The binder covers a largely hydrophobic surface on the GGDEF domain of CdgI, a probable diguanylate cyclase from Escherichia coli. Strands form the floor of this site, and helices flank it.

Target sequence: KDFCVMLVDINQFKRINAQWGHRVGDKVLVSIVDIIQQSIRPDDILARLEGEVFGLLFTELNSAQAKIIAERMRKNVELLTGFSNRYDVPEQMTISIGTVFSTGDTRNISLVMTEADKALREAKSEGGNKVIIHHI

Starting minibinder, 68 residues: MSSREKLIVGFAYARRLAAENGVVPSNADEALEELGVTEEEYEETRREFRELLDELFGRRSEEEEEER

Co-folded model of the target and the binder:
């Protein structure tokens, strides 16, 4: 009944493509997806929505768990593409995450997705590499 | 359909499109199958979700182009 939507944006992705080319940008996308996939459960749904924006849908969690998962995703991308150097990407990458947690059924996906996008924009406006969570 | 059910359909649709690129592995098809939506419900919801994505992220692409 409760569900959570997260929108993920790869910080500086246009610059990565401009500086290193699209083949390198594609490797970055695949790497970040792999890191995110390792950070979530098999039944959680991860989808590429547009360009470097990804969406996640979680249907069996509480808000504390949502916060933990979002922060784990953010931290893993930063660490595994940087200091850890586990991925063959040209530089450390970070992501911004806008999260909406819902405890009810609204029958209005526009409200859910728009609020998640607002949270994502807030994360980016605060400097990126950040999780913002809204409740509806 | 509930917002939760519509989002399952929408994300499954987006996942199928992304899978053609080999970028996103997922069990999204299983979630859609368990939901048991009719073909008509799937198509209606898919269109609603696609329009929403275009509205939300199509404008973002335009804004990024204008910033040059």
């Amino acid at each position: 009944k409760d569900f959570c939507v997260m929108l993920v944006d790869i910080n500086q992705f246009k610059r990565i493509n401009a500086q290193w080319g699209h083949r390198v940008g594609d490797k970055v996308l695949v790497s970040i997806v792999d890191i995110i996939q390792q950070s979530i459960r098999p039944d959680d749904i991860l989808a590429r929505l547009e360009g470097e924006v990804f969406g996640l849908l979680f249907t069996e969690l509480n808000s504390a768990q949502a916060k933990i998962i979002a922060e784990r995703m953010r931290k893993n991308v930063e660490l595994l593409t940087g200091f850890s150097n586990r991925y063959d990407v040209p530089e450390q990458m970070t992501i911004s995450i806008g999260t909406v947690f819902s405890t009810g059924d609204t029958r209005n996906i526009s409200l859910v997705m728009t609020e998640a996008d607002k949270a994502l924009r807030e994360a980016k406006s605060e400097g990126g590499n950040k999780v913002i969570i809204h409740h509806i | 359909m509930s917002s939760r059910e519509k989002l399952i359909v929408g994300f499954a649709y987006a996942r199928r499109l992304a899978a053609e690129n080999g970028v996103v592995p997922s069990n999204a098809d299983e979630a859609l199958e368990e939901l048991g939506v009719t073909e008509e419900e799937y198509e209606e919801t898919r269109r609603e979700f696609r329009e929403l994505l275009d509205e939300l992220f199509g404008r973002r692409s335009e804004e990024e182009e204008e910033e040059r």

The binder's first helix lies over target F3, I45 and L57, the following loop reaches toward target Q37 and F54, and the third helix runs past target L49, I109 and M113. All structures and outcomes here are computed predictions, not measurements. Each mutant is made from, and compared with, the best design so far, called the baseline. Swaps are always in the binder.

The first mutant is E34→R, a charge reversal in helix 2, where the glutamate has no steady contact with the target. It ranks far worse. The model cannot place the binder with confidence, so contacts offer no explanation. The glutamate may matter to the binder's own fold or charge balance.

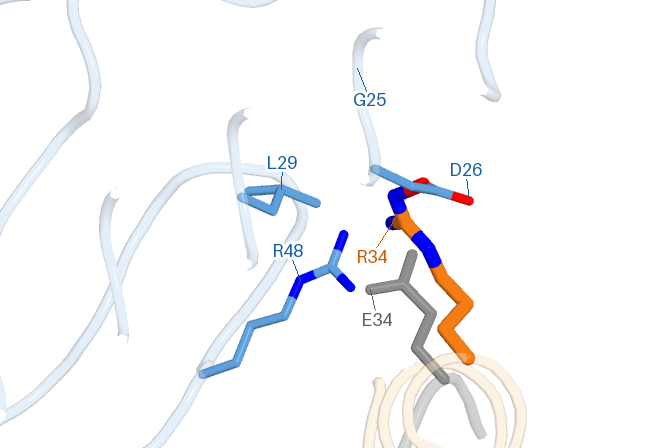
E34→R with target G25, D26, L29 and R48; in close-ups the old side chain is gray, the new one orange and target residues blue. The close-ups each come from a single predicted structure, whose polar contacts are dashed; the text counts only contacts that most of the models share.

R15→F/V24→F adds two aromatic rings. R15, in helix 1, grazes target L46 and A47, while V24, in the loop, rests on target L46. Predicted binding is essentially unchanged, and neither swap is kept. F24 reaches target V33, R48 and F54, whereas F15 only brushes target A47. A gain at one position could be masking a loss at the other.

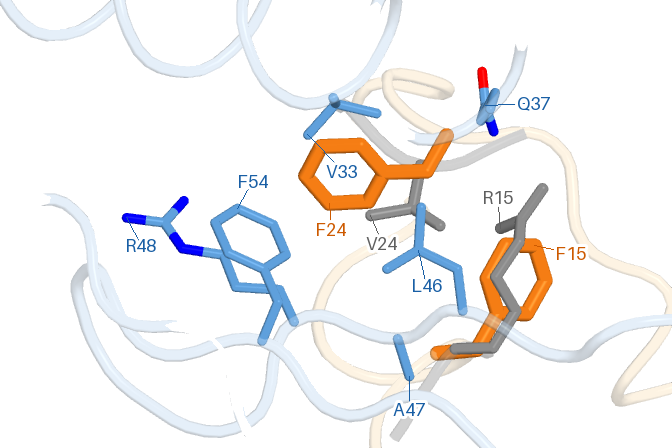
V24→F and R15→F with target V33, Q37, L46, A47, R48 and F54.

In S2→Y/N21→Y/F57→R, the first two positions have no steady target contact, while F57 in helix 3 sits against target L7, L49, E50 and V53. By the model, this mutant is far less likely to bind. No reliable pose emerges. Putting a charge into a mostly hydrophobic patch is a plausible cause, though the tyrosines may contribute.

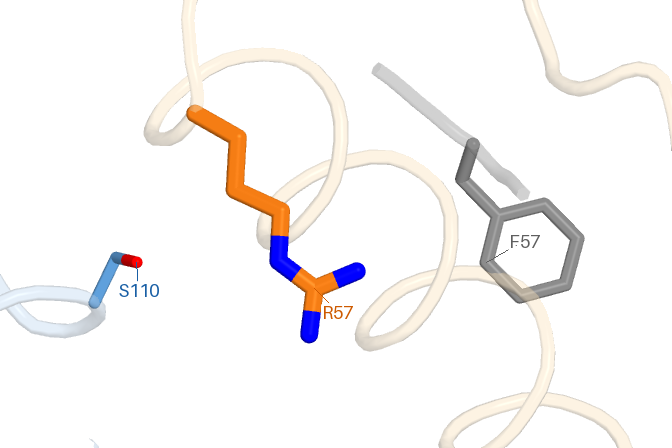
F57→R with target S110, the old binder overlaid on the new pose.

Next comes F11→Y/N21→Y/A28→L. F11, in helix 1, lies across target I45, G55, L56, L57 and M113; N21 has no steady partner, and loop residue A28 just reaches target I45. Predicted affinity decreases sharply, and the binder's placement becomes uncertain. A buried hydroxyl at 11 or crowding at 28 could be responsible, but the three swaps cannot be separated.

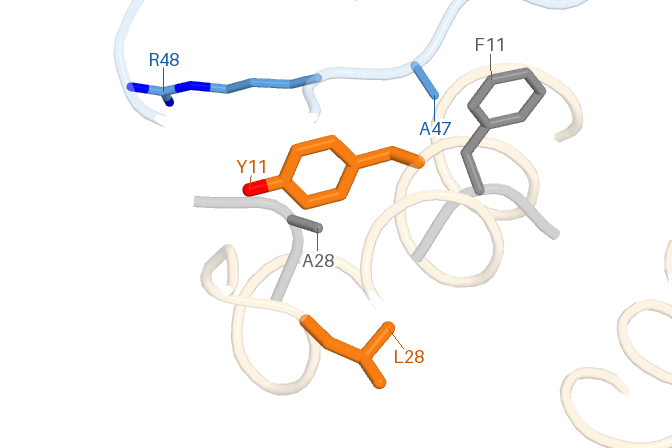
F11→Y and A28→L with target A47 and R48, the old binder overlaid on the new pose.

L52→I moves the branch point of a helix 3 side chain that rests on target I109, S110 and M113. The mutant ranks slightly better and becomes the baseline. Isoleucine touches the same residues. Elsewhere, binder S3 gains a hydrogen bond to target D105, and binder L7 loses target V112. A small adjustment in seating may account for the difference.

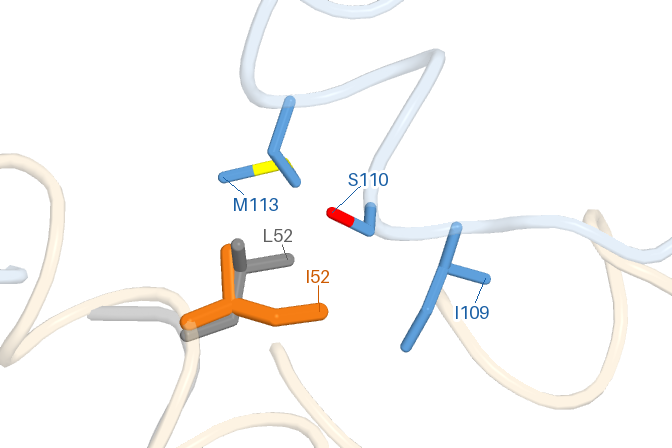
L52→I beside target I109, S110 and M113.

S3→A/V23→L alters two edges of the interface. S3, at the start of helix 1, touches target F3 and hydrogen-bonds to the target loop from D105 to N108. V23, in the binder's loop, only skims target R48. Predicted binding is improved, and both swaps are carried forward. A3 nestles against target T106, R107 and I109, while L23 spreads over target L29, V30, V33, R48 and F54. The added nonpolar burial probably outweighs the lost hydrogen bonds and a lost salt bridge from binder E64 to target K14, although neither swap is tested alone.

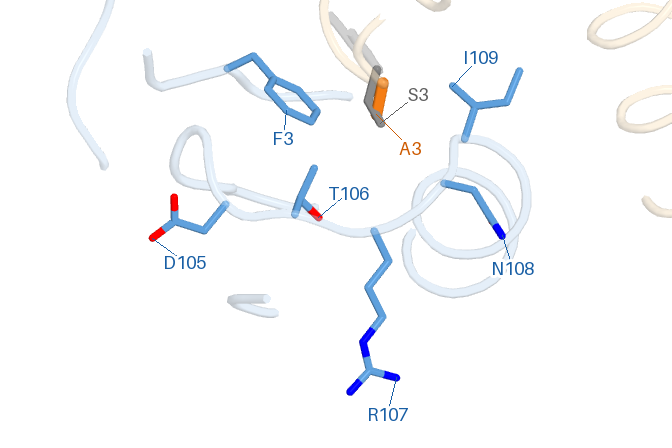
S3→A with target F3 and the stretch from D105 to I109.

I52→L restores the original residue where isoleucine contacts target I109, S110 and M113. The result is far inferior by the score, so isoleucine stays. Leucine keeps those partners, but across the interface binder L23 loses target V30 and V33. Local contacts do not explain so large a drop, which may instead reflect the loosened loop.

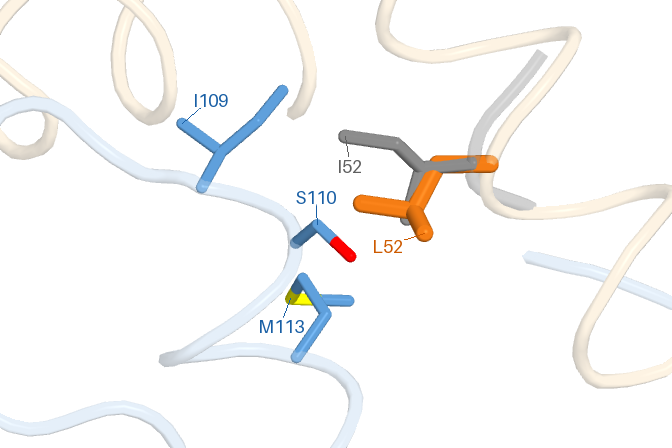
I52→L next to target I109, S110 and M113.

R15→F now appears alone, replacing an arginine that leans on target I45 in this baseline. It ranks far worse. The ring finds no steady partner and the pose shifts, parting binder L7, I8 and F11 from target V112, L57 and M113, respectively. Helix 1 seems to seat less well. The earlier neutral result with F15 came with a different loop, whose F24 may have compensated.

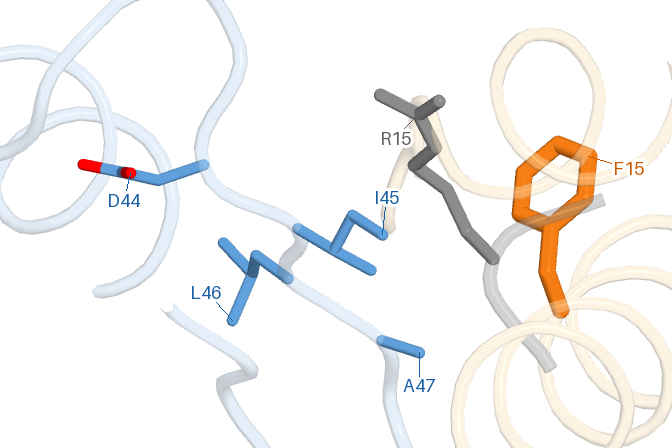
R15→F with target D44, I45, L46 and A47.

L53→F enlarges a helix 3 residue that lies against target L49. Predicted affinity decreases. The phenylalanine makes only glancing contact with target L49 and M113, while binder R4 loses target K1 and F3, and binder L7 loses target I109. The rigid ring probably fits less well than leucine and nudges the rest of the binder.

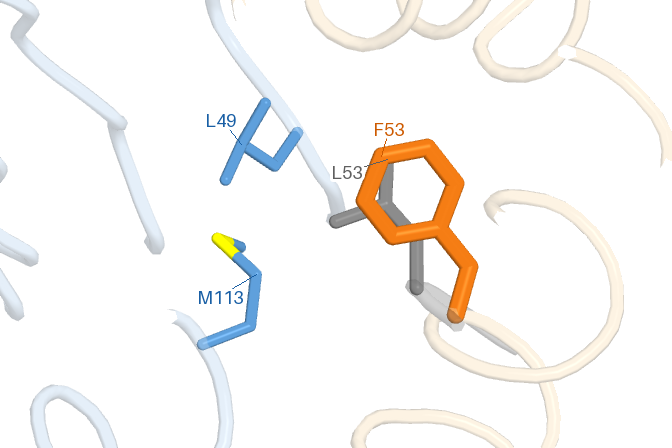
L53→F near target L49 and M113.

I8→T/P25→T/I52→L spans three regions. I8, in helix 1, contacts target L57 and T59; P25, in the loop, grazes target Q37; and I52 sits on target I109, S110 and M113. Predicted affinity increases, and all three swaps enter the baseline. T8 only brushes target L57, T25 has no steady contact, and L52 keeps the same partners. Binder R15 now hydrogen-bonds to target Q37 and the backbone of target L46, and binder A28 settles on target I45. Since I52→L alone ranks far worse, one or both threonines likely make the difference, perhaps by letting helix 1 and the loop resettle.

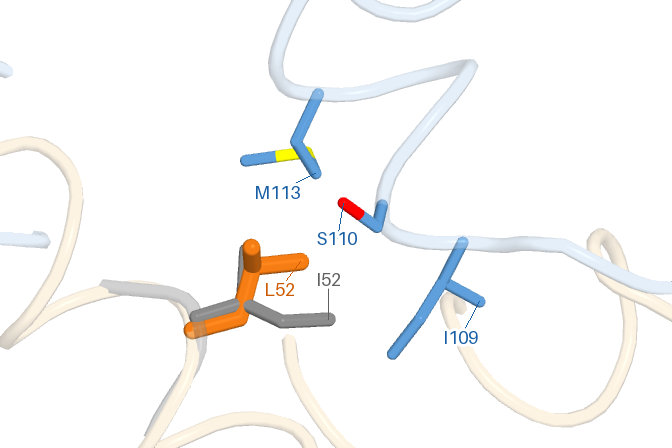
I52→L against target I109, S110 and M113.

N27→M/E34→R changes a loop residue and a helix 2 residue, neither in steady contact with the target. Predicted binding is greatly reduced, and the model finds no trustworthy pose. This echoes E34→R alone, so the charge reversal is the likelier cause; the effect of methionine remains unknown.

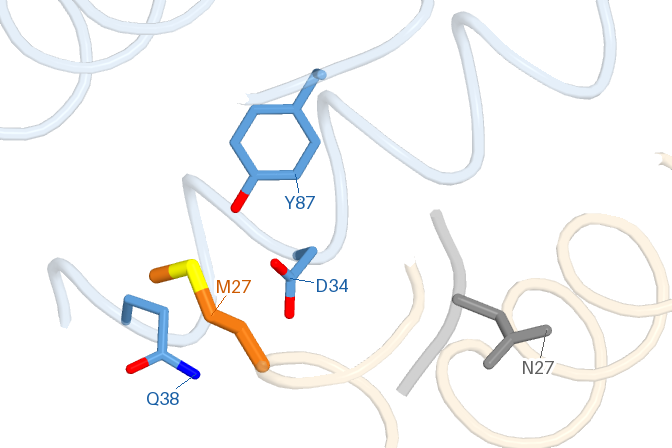
N27→M with target D34, Q38 and Y87, the old binder overlaid on the new pose.

In L17→Q/L23→R/T45→V, helix residues L17 and T45 lack steady target partners, while L23 covers target V30, V33, R48 and F54. The mutant ranks worse. Q17 and V45 stay off the interface, R23 barely reaches target V33, and binder L7 loses target F3 and L57. Arginine is presumably a poor match for a hydrophobic patch that has an arginine of its own, though the other swaps could act through the fold.

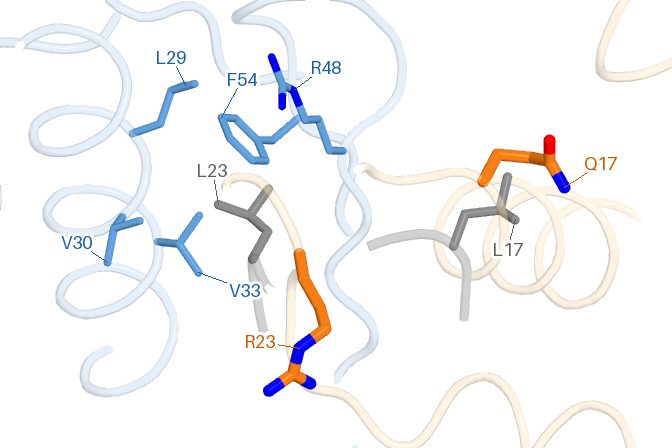
L23→R and L17→Q with target L29, V30, V33, R48 and F54.

S2→L/R60→E/S61→N changes both ends of the binder. S2 skims target T106 and R107; in helix 3, R60 sits near the like charge of target R121, and S61 hydrogen-bonds to target E50. The model rates this mutant less likely to bind. L2 meets target D105 and R107, and E60 forms a salt bridge with target K14, but N61 only grazes target K14, G51 and E52. Binder L7 also loses target F3 and L57, and binder R15 its bond to target Q37. The peripheral gains apparently fail to cover these losses.

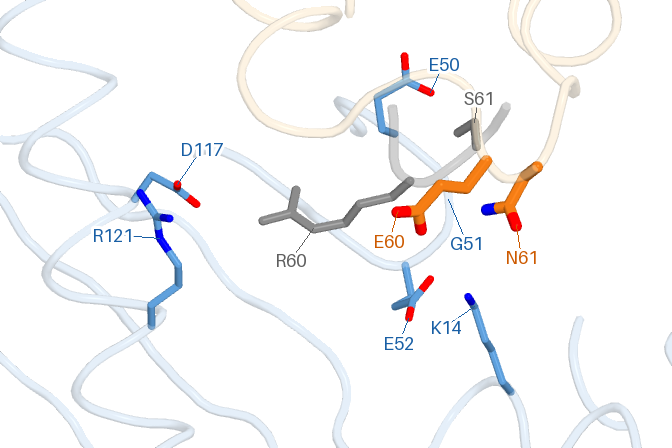
R60→E and S61→N with target K14, E50, G51, E52, D117 and R121.

A31→H puts a larger, polar side chain in helix 2, where alanine lightly touches target I45. By the score, it is far inferior. The histidine presses on target I45 and hydrogen-bonds to the backbone of target D43, yet binder L23 comes away from target V30, V33 and F54. The extra bulk may prop the loop off its patch.

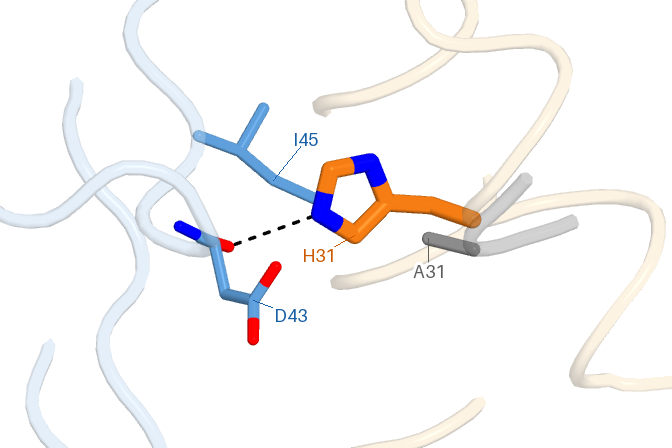
A31→H beside target D43 and I45.

With A14→L/L23→V/R50→E, the outgoing A14 in helix 1 brushes target A47, R48 and L49; L23 lies on target V30, V33, R48 and F54; and R50 in helix 3 forms a salt bridge with target E50. Predicted affinity decreases steeply. L14 reaches target L49, but the new valine and glutamate have no steady contact, and binder F11 loses target I45 and M113. Shorter reach, charge repulsion and crowding could each contribute.

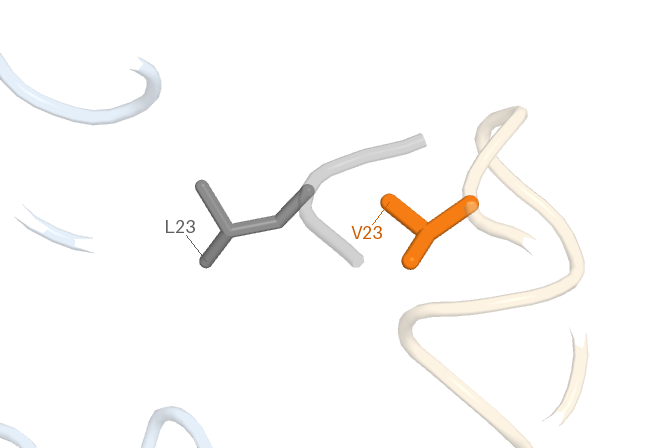
L23→V, with the old binder overlaid on the new pose.

R15→A/L23→V/S26→G trims three side chains. R15 hydrogen-bonds to target Q37 and the L46 backbone, L23 occupies the patch around target V33 and F54, and loop residue S26 has no steady partner. Predicted binding is reduced. A15 touches target A47, V23 retains only target V33, and G26 skims target Q37 and D44. Losing the arginine's bonds and the leucine's reach probably costs more than is gained by a new hydrogen bond from the binder's V24 backbone to target Q37.

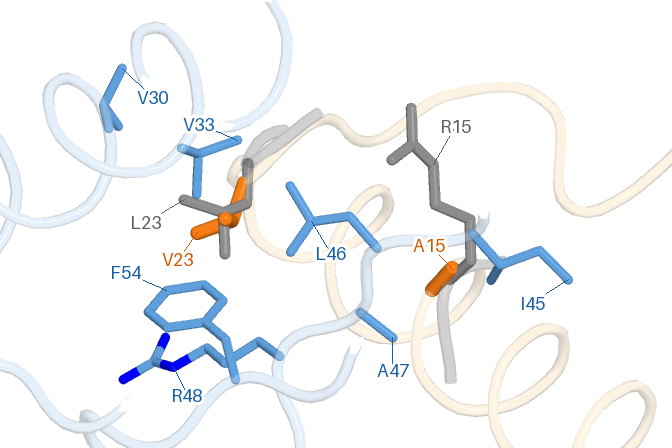
L23→V and R15→A with target V30, V33, I45, L46, A47, R48 and F54.

The best design overall is S3→A/I8→T/V23→L/P25→T, with position 52 back at leucine. It ranks far better than the start, and its interface is predicted with confidence.

Final sequence: MSAREKLTVGFAYARRLAAENGLVTSNADEALEELGVTEEEYEETRREFRELLDELFGRRSEEEEEER

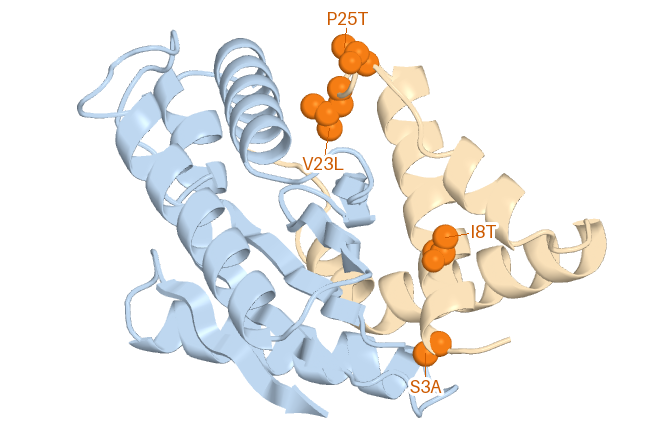
The final complex, with the target pale blue, the binder pale orange and side chains that differ from the start as orange spheres.

Against this target, the predictions favor a hydrophobic core. Binder L7 and F11 lie on the strands around target L57 and reach target M113, while binder F49, L52, L53, L56 and F57 cover target L49, V53, I109 and M113. Leucine is preferred to phenylalanine at 53, whereas the choice between leucine and isoleucine at 52 depends on the rest of the sequence.

Around that core, the favored binder has a small alanine at 3 against the target loop, threonines at 8 and 25, and a leucine at 23 long enough to reach target V30, V33 and F54. Its R15 hydrogen-bonds to target Q37 and the L46 backbone, and its R50 pairs with target E50. Most of these preferences are inferred from combined swaps.

The predictions disfavor arginine at binder position 34, even though the original glutamate is off the interface, as well as histidine at 31 and a lone swap to phenylalanine at 15. Less directly, they argue against added polarity at 11 or 57 and a short or charged residue at 23. New contacts tend not to help when binder L7, F11 or L23 loses its hold in exchange.